Q: The target is bacterial tRNA-specific adenosine deaminase: MTDPLIDYDLHWMGRAIELAQSAAMADEVPVGAVIVRHGMMIGGAANQRECLHDPTAHAEMIAITQAAAAIEDWRLEEATLYVTLEPCLMCAGAILQARVPRVVFGASDAKAGAVTSLYQVLNDPRLNHQCEVTSGVMADRCGRMLTEFFASKRAMGKK

The starting minibinder is: GEEEYRRRIASYKRQEDVLRVKLAPVMERLKAAVGRDAEGAEAQSLRRQIRAILQAGLGLYFQINANRAALREAERRRRQ

This is the structural model for those sequences.
């Protein structure tokens, strides 16, 4: 049975992928995130650790800040966060603090992922908030961006 | 100046509200149509309508952001 939300999620993951591609062009790890509420984008960012000199400047962190400012509320109720790579522990914590009800991610992150890989913090019943999670949306494309980015950096670094 | 940027942002946000109101019933119709025939002409037409609405909303998002950046710059210059 086809999920009726799949085209909607594909649309928004496509926007996150575009942001991830822009990060790669700026020599940043290609991760992109968008936040959507009632069908309208309220935040969107790419990874910016290098250009901002900020180890916490992950796509999700920047997008959450933008979205909160856009709706003038720290609670991102009724919002969905789309991100091309499984959130790390820091970003999963920020997602919980922002009360984001739904998270959609592309590629899994076996080394740092805190949603389904190393940890499962977005559905821990001991916390005062849990998220609905959809994984694997455009996962192959999201993963290829990362693989190609790091392969490119190794080729240039060996020269 | 600042007042014009604020007026533009408000106008774009109202346009977003119009799109949001249009989107909700089309999404519900798609859910029903997918239940009948996910690959049928009705479902495909509704998907096209949804994509058009989402694309228009994205355009408004970029306009709002551009005007917010201009407003922040104008406010910063006024405070100097």

A: All structures and binding changes here are computed predictions, not measurements.

Q: The first trial is R to I at position 20, in binder helix 1, where arginine rests against target H38. Would ordering it give me a better binder?

A: Yes, a better binder is predicted, and it becomes the running best. Isoleucine keeps H38 and adds target M40, probably a good hydrophobic match, although binder L23 loosens from target G39.

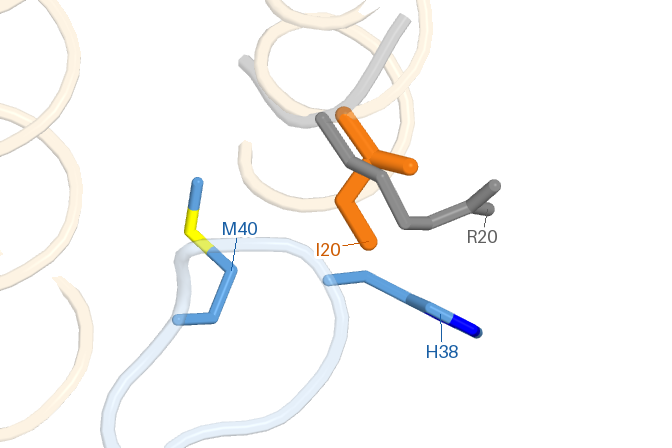
R to I at position 20, with the old side chain gray, the new one orange, and target H38 and M40 blue. Dashes in these pictures mark polar contacts in a single prediction; the text counts only contacts that most of the models share.

Q: In helix 2, binder L58 lies against target R15 and M41. Any binding benefit from L to W at position 58?

A: None; it's a large predicted liability. No reliable bound arrangement emerges, perhaps because tryptophan is too bulky here.

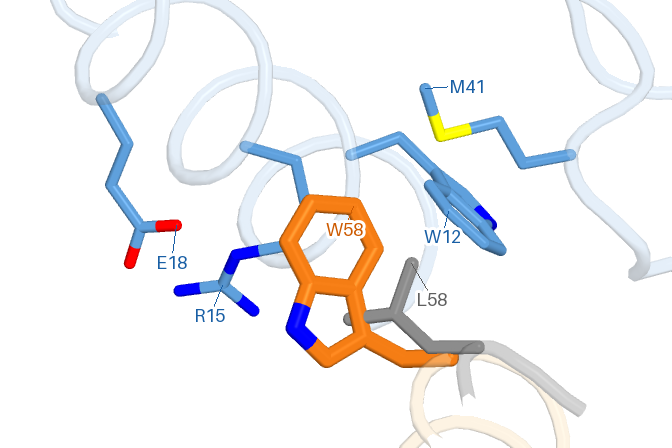
L to W at position 58, with target W12, R15, E18 and M41.

Q: L to P at position 54, which contacts target Y8, H11 and G39, would impair recognition. True?

A: True, predicted recognition suffers badly, and the binder's placement becomes uncertain. Proline probably distorts helix 2 while removing leucine's packing.

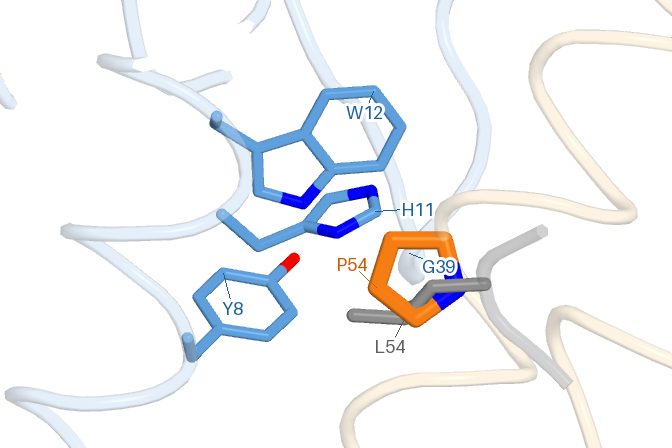
L to P at position 54, overlaid on the earlier pose, with target Y8, H11, W12 and G39.

Q: Binder R68, in helix 2, only grazes target A70. Would R to K at position 68 give me a better binder?

A: No, a far worse one is predicted, with no convincing docking. The charge is unchanged, and that faint contact doesn't explain the drop.

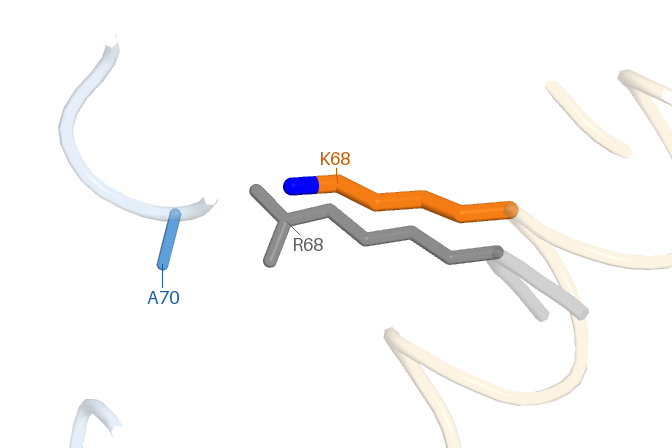
R to K at position 68, with target A70.

Q: Any benefit from V to L at position 34, where helix 1 meets target P4?

A: None; predicted binding falls sharply. Leucine still touches P4, so the contacts offer no clear explanation.

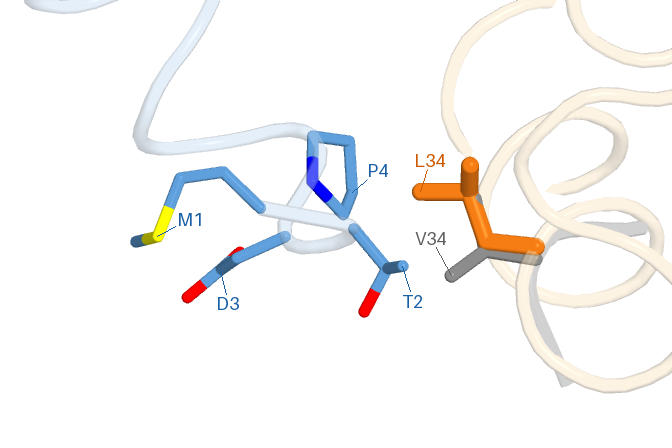
V to L at position 34, with target M1, T2, D3 and P4.

Q: Binder E16, in helix 1, leans on target M40. Is it true that E to I at position 16 would impair recognition?

A: True, severely, in the prediction. The complex is uncertain, suggesting that a hydrophobic neighbor is not reason enough to remove glutamate's charge.

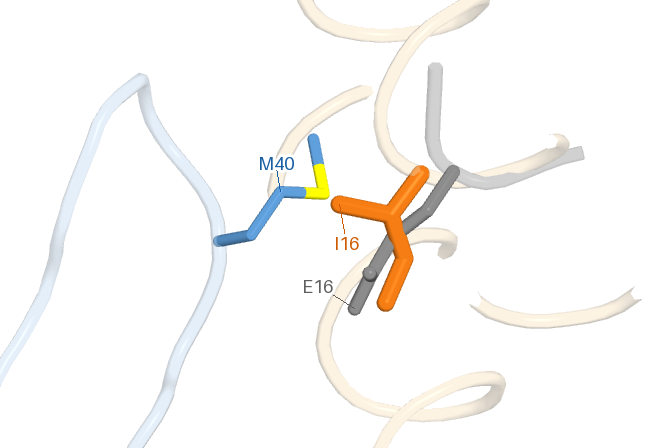
E to I at position 16, overlaid on the earlier pose, with target M40.

Q: Binder K13, in helix 1, now just brushes target A70. Would ordering K to L at position 13 improve on what I have?

A: No, expect a far worse binder, with no dependable placement. In the starting design, lysine hydrogen-bonds to A70's backbone, which leucine's side chain cannot do, but the running best's weak contact leaves that explanation doubtful.

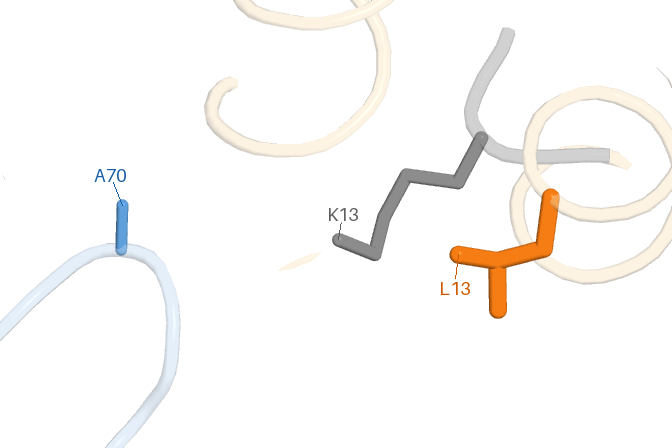
K to L at position 13, with target A70.

Q: Any binding benefit from Q to N at position 55, where helix 2 lightly touches target H11?

A: Yes, a predicted benefit, and the mutation joins I20 in the running best. Asparagine skims target H11 and R15. The shorter amide may fit this edge more comfortably, though such light contacts explain little.

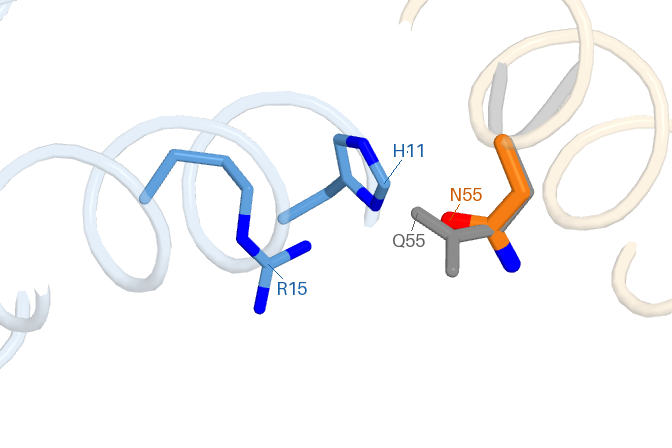
Q to N at position 55, with target H11 and R15.

Q: E to H at position 16, replacing the glutamate against target M40, would impair recognition. True?

A: True, modelled recognition is far poorer, with no trustworthy complex. Since isoleucine also fails, glutamate's negative charge or helix-forming tendency may matter.

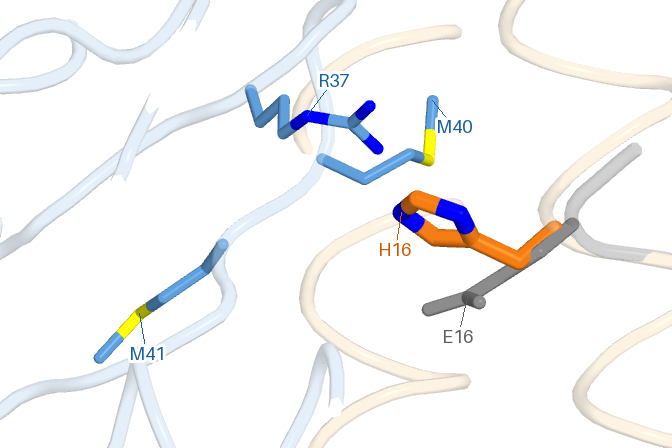
E to H at position 16, overlaid on the earlier pose, with target R37, M40 and M41.

Q: Binder L23, in helix 1, hardly reaches target H38 and G39. Would L to Y at position 23 make a better binder?

A: No, a worse one is predicted. Tyrosine presses against both and target Y8, but binder V34 loses target T2. The larger ring may shift the helix, trading one contact for others.

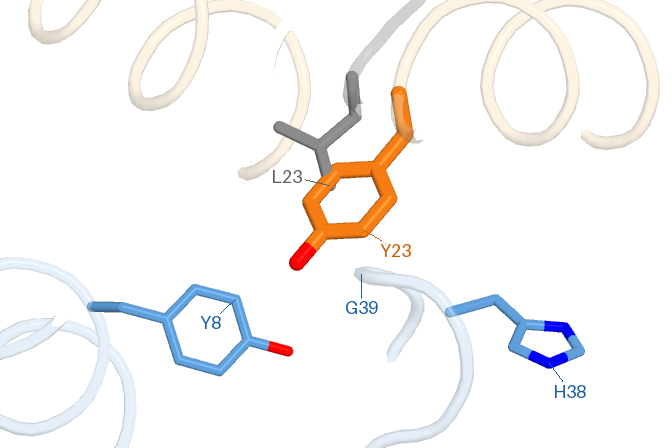
L to Y at position 23, with target Y8, H38 and G39.

Q: Any benefit from M to E at position 27, where helix 1 sits against target Y8?

A: None; it's a major predicted liability. Glutamate touches and hydrogen-bonds to Y8, and binder I50 reaches that ring too, but binder V34 and L54 lose target T2 and W12, respectively. One hydrogen bond probably cannot repay partly burying a charge.

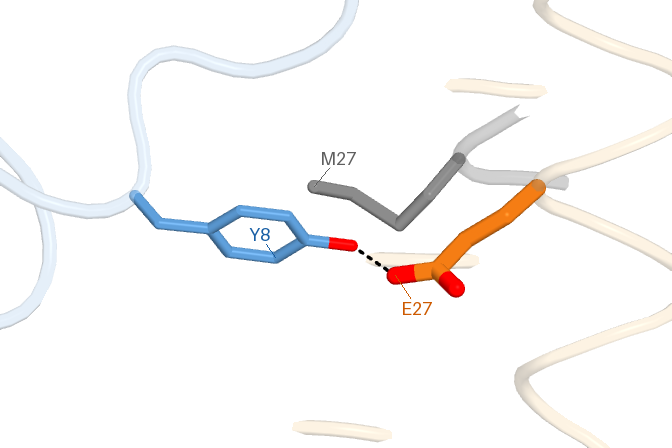
M to E at position 27, with target Y8.

Q: Binder I20 contacts target H38 and M40. I to Y at position 20 would impair recognition. True?

A: True, predicted recognition deteriorates greatly, and no clear binding mode emerges. With isoleucine beating both arginine and tyrosine, this spot seems to suit a compact hydrophobic side chain.

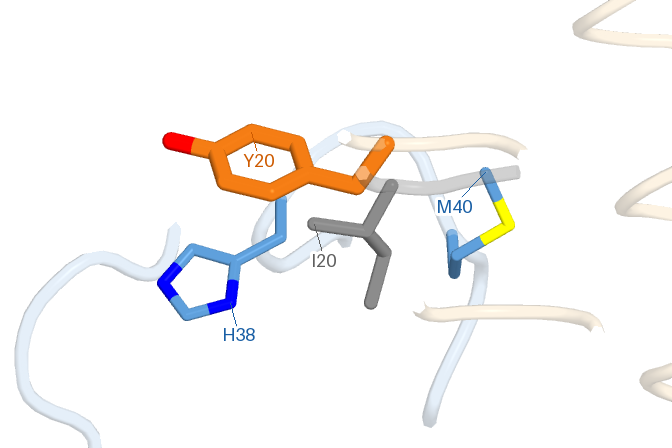
I to Y at position 20, with target H38 and M40.

Q: Binder Y61, in helix 2, covers target M41, I42 and G43 and hydrogen-bonds to the backbone of target G44. Would ordering Y to E at position 61 get me a better binder?

A: No, a much worse one is expected, and its position on the target is unresolved. Glutamate probably cannot replace a broad ring lying along a strand.

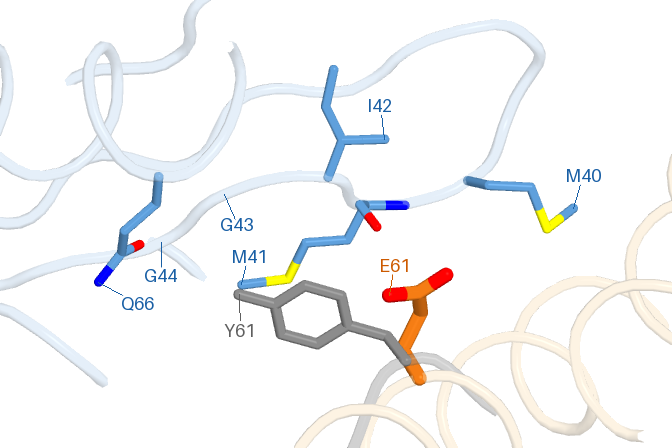
Y to E at position 61, overlaid on the earlier pose, with target M40 through G44 and Q66.

Q: Any benefit from Y to N at position 61, replacing that same strand-covering ring?

A: None; computed binding is far worse. Asparagine touches target M41 and hydrogen-bonds to its backbone, but gives up tyrosine's other contacts. Binder L30 and V34 also lose target P4 and T2, respectively. Both replacements suggest that the ring's reach and surface matter.

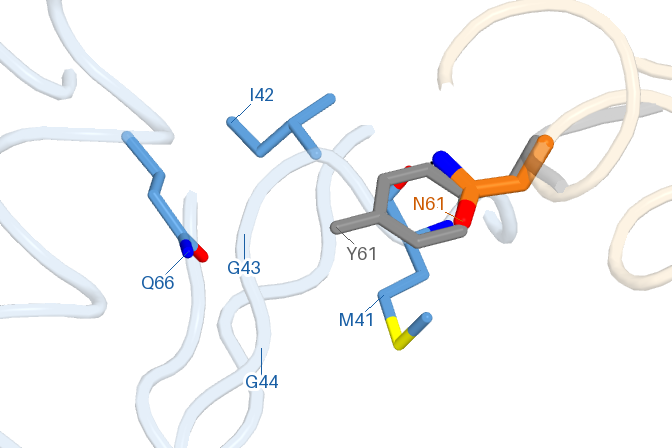
Y to N at position 61, with target M41 through G44 and Q66.

Q: L to M at position 19, where helix 1 meets target M40, would impair recognition. True?

A: True, and the predicted loss is large. Methionine still meets M40, so the contacts don't account for it, though its extra flexibility could be costly.

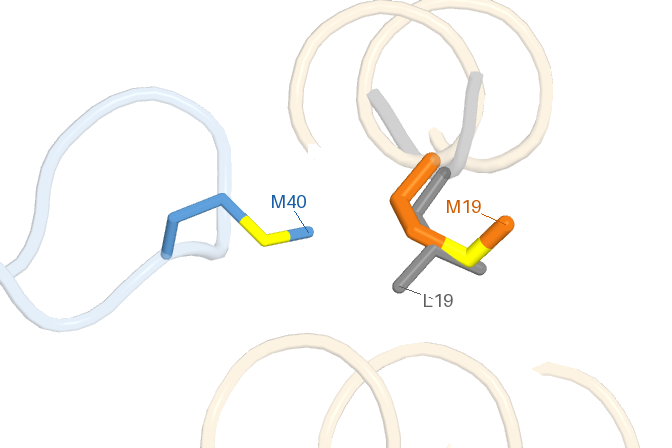
L to M at position 19, with target M40.

Q: Would L to T at position 23, replacing the leucine that grazes target H38 and G39, give me a better binder?

A: No, a far worse one is predicted. Threonine only brushes those two and target M40. It is more polar and less suited to helices; with tyrosine also losing, leucine's size and nonpolar character seem the better fit.

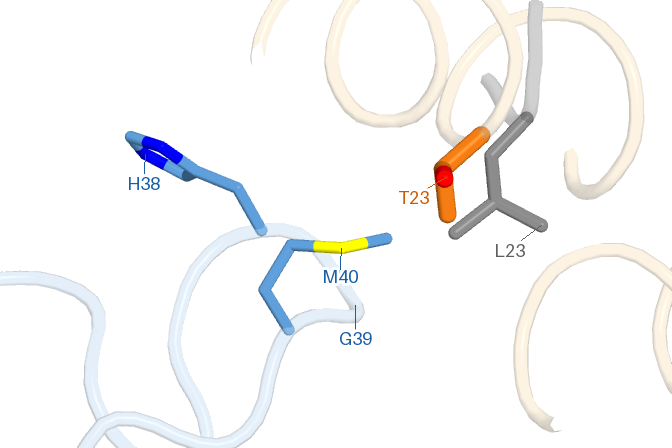
L to T at position 23, with target H38, G39 and M40.

Q: Binder I50, in helix 2, has no consistent contact with the target. Any binding benefit from I to M at position 50?

A: Yes, a predicted benefit, making this the running best. Methionine reaches target D7 and Y8, and binder R47 gains packing against D7. The longer, unbranched chain probably fills space that isoleucine leaves open.

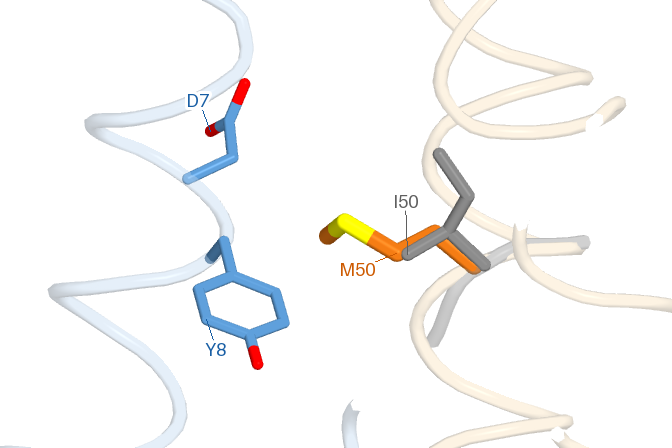
I to M at position 50, with target D7 and Y8.

Q: Which design is best overall?

A: The one combining R to I at position 20, Q to N at position 55 and I to M at position 50. Its modelled interface is confident, and its predicted binding is far better than the start's: GEEEYRRRIASYKRQEDVLIVKLAPVMERLKAAVGRDAEGAEAQSLRRQMRAILNAGLGLYFQINANRAALREAERRRRQ

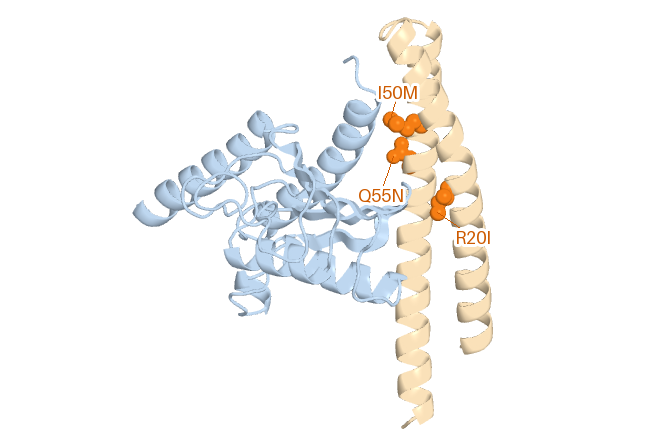
The final complex, with the target pale blue, the binder pale orange and the mutated side chains as orange spheres.

Q: What does this target want from a binder?

A: The predictions favor closely fitted, mostly hydrophobic packing on two neighboring surfaces. Along the target's strand, they favor binder Y61 for its ring and its hydrogen bond to target G44, leucine at 58 against target M41, and binder E16, L19 and a compact I20 around target M40.

Along the target's first helix, they favor binder M27, M50 and L54 around target Y8, with binder R47 forming a salt bridge to target D7. Binder L30, K31 and V34 cover target P4, although positions 30, 31 and 47 are untested. At the binder's margins, they prefer N55 and retaining K13, L23 and R68.

They disfavor aromatic bulk at binder positions 20, 23 and 58, proline at 54, a negative charge at 27, and smaller polar residues at 61. Even conservative mutations at 19, 34 and 68 carry large predicted costs, and an added contact or hydrogen bond need not help when packing is lost elsewhere.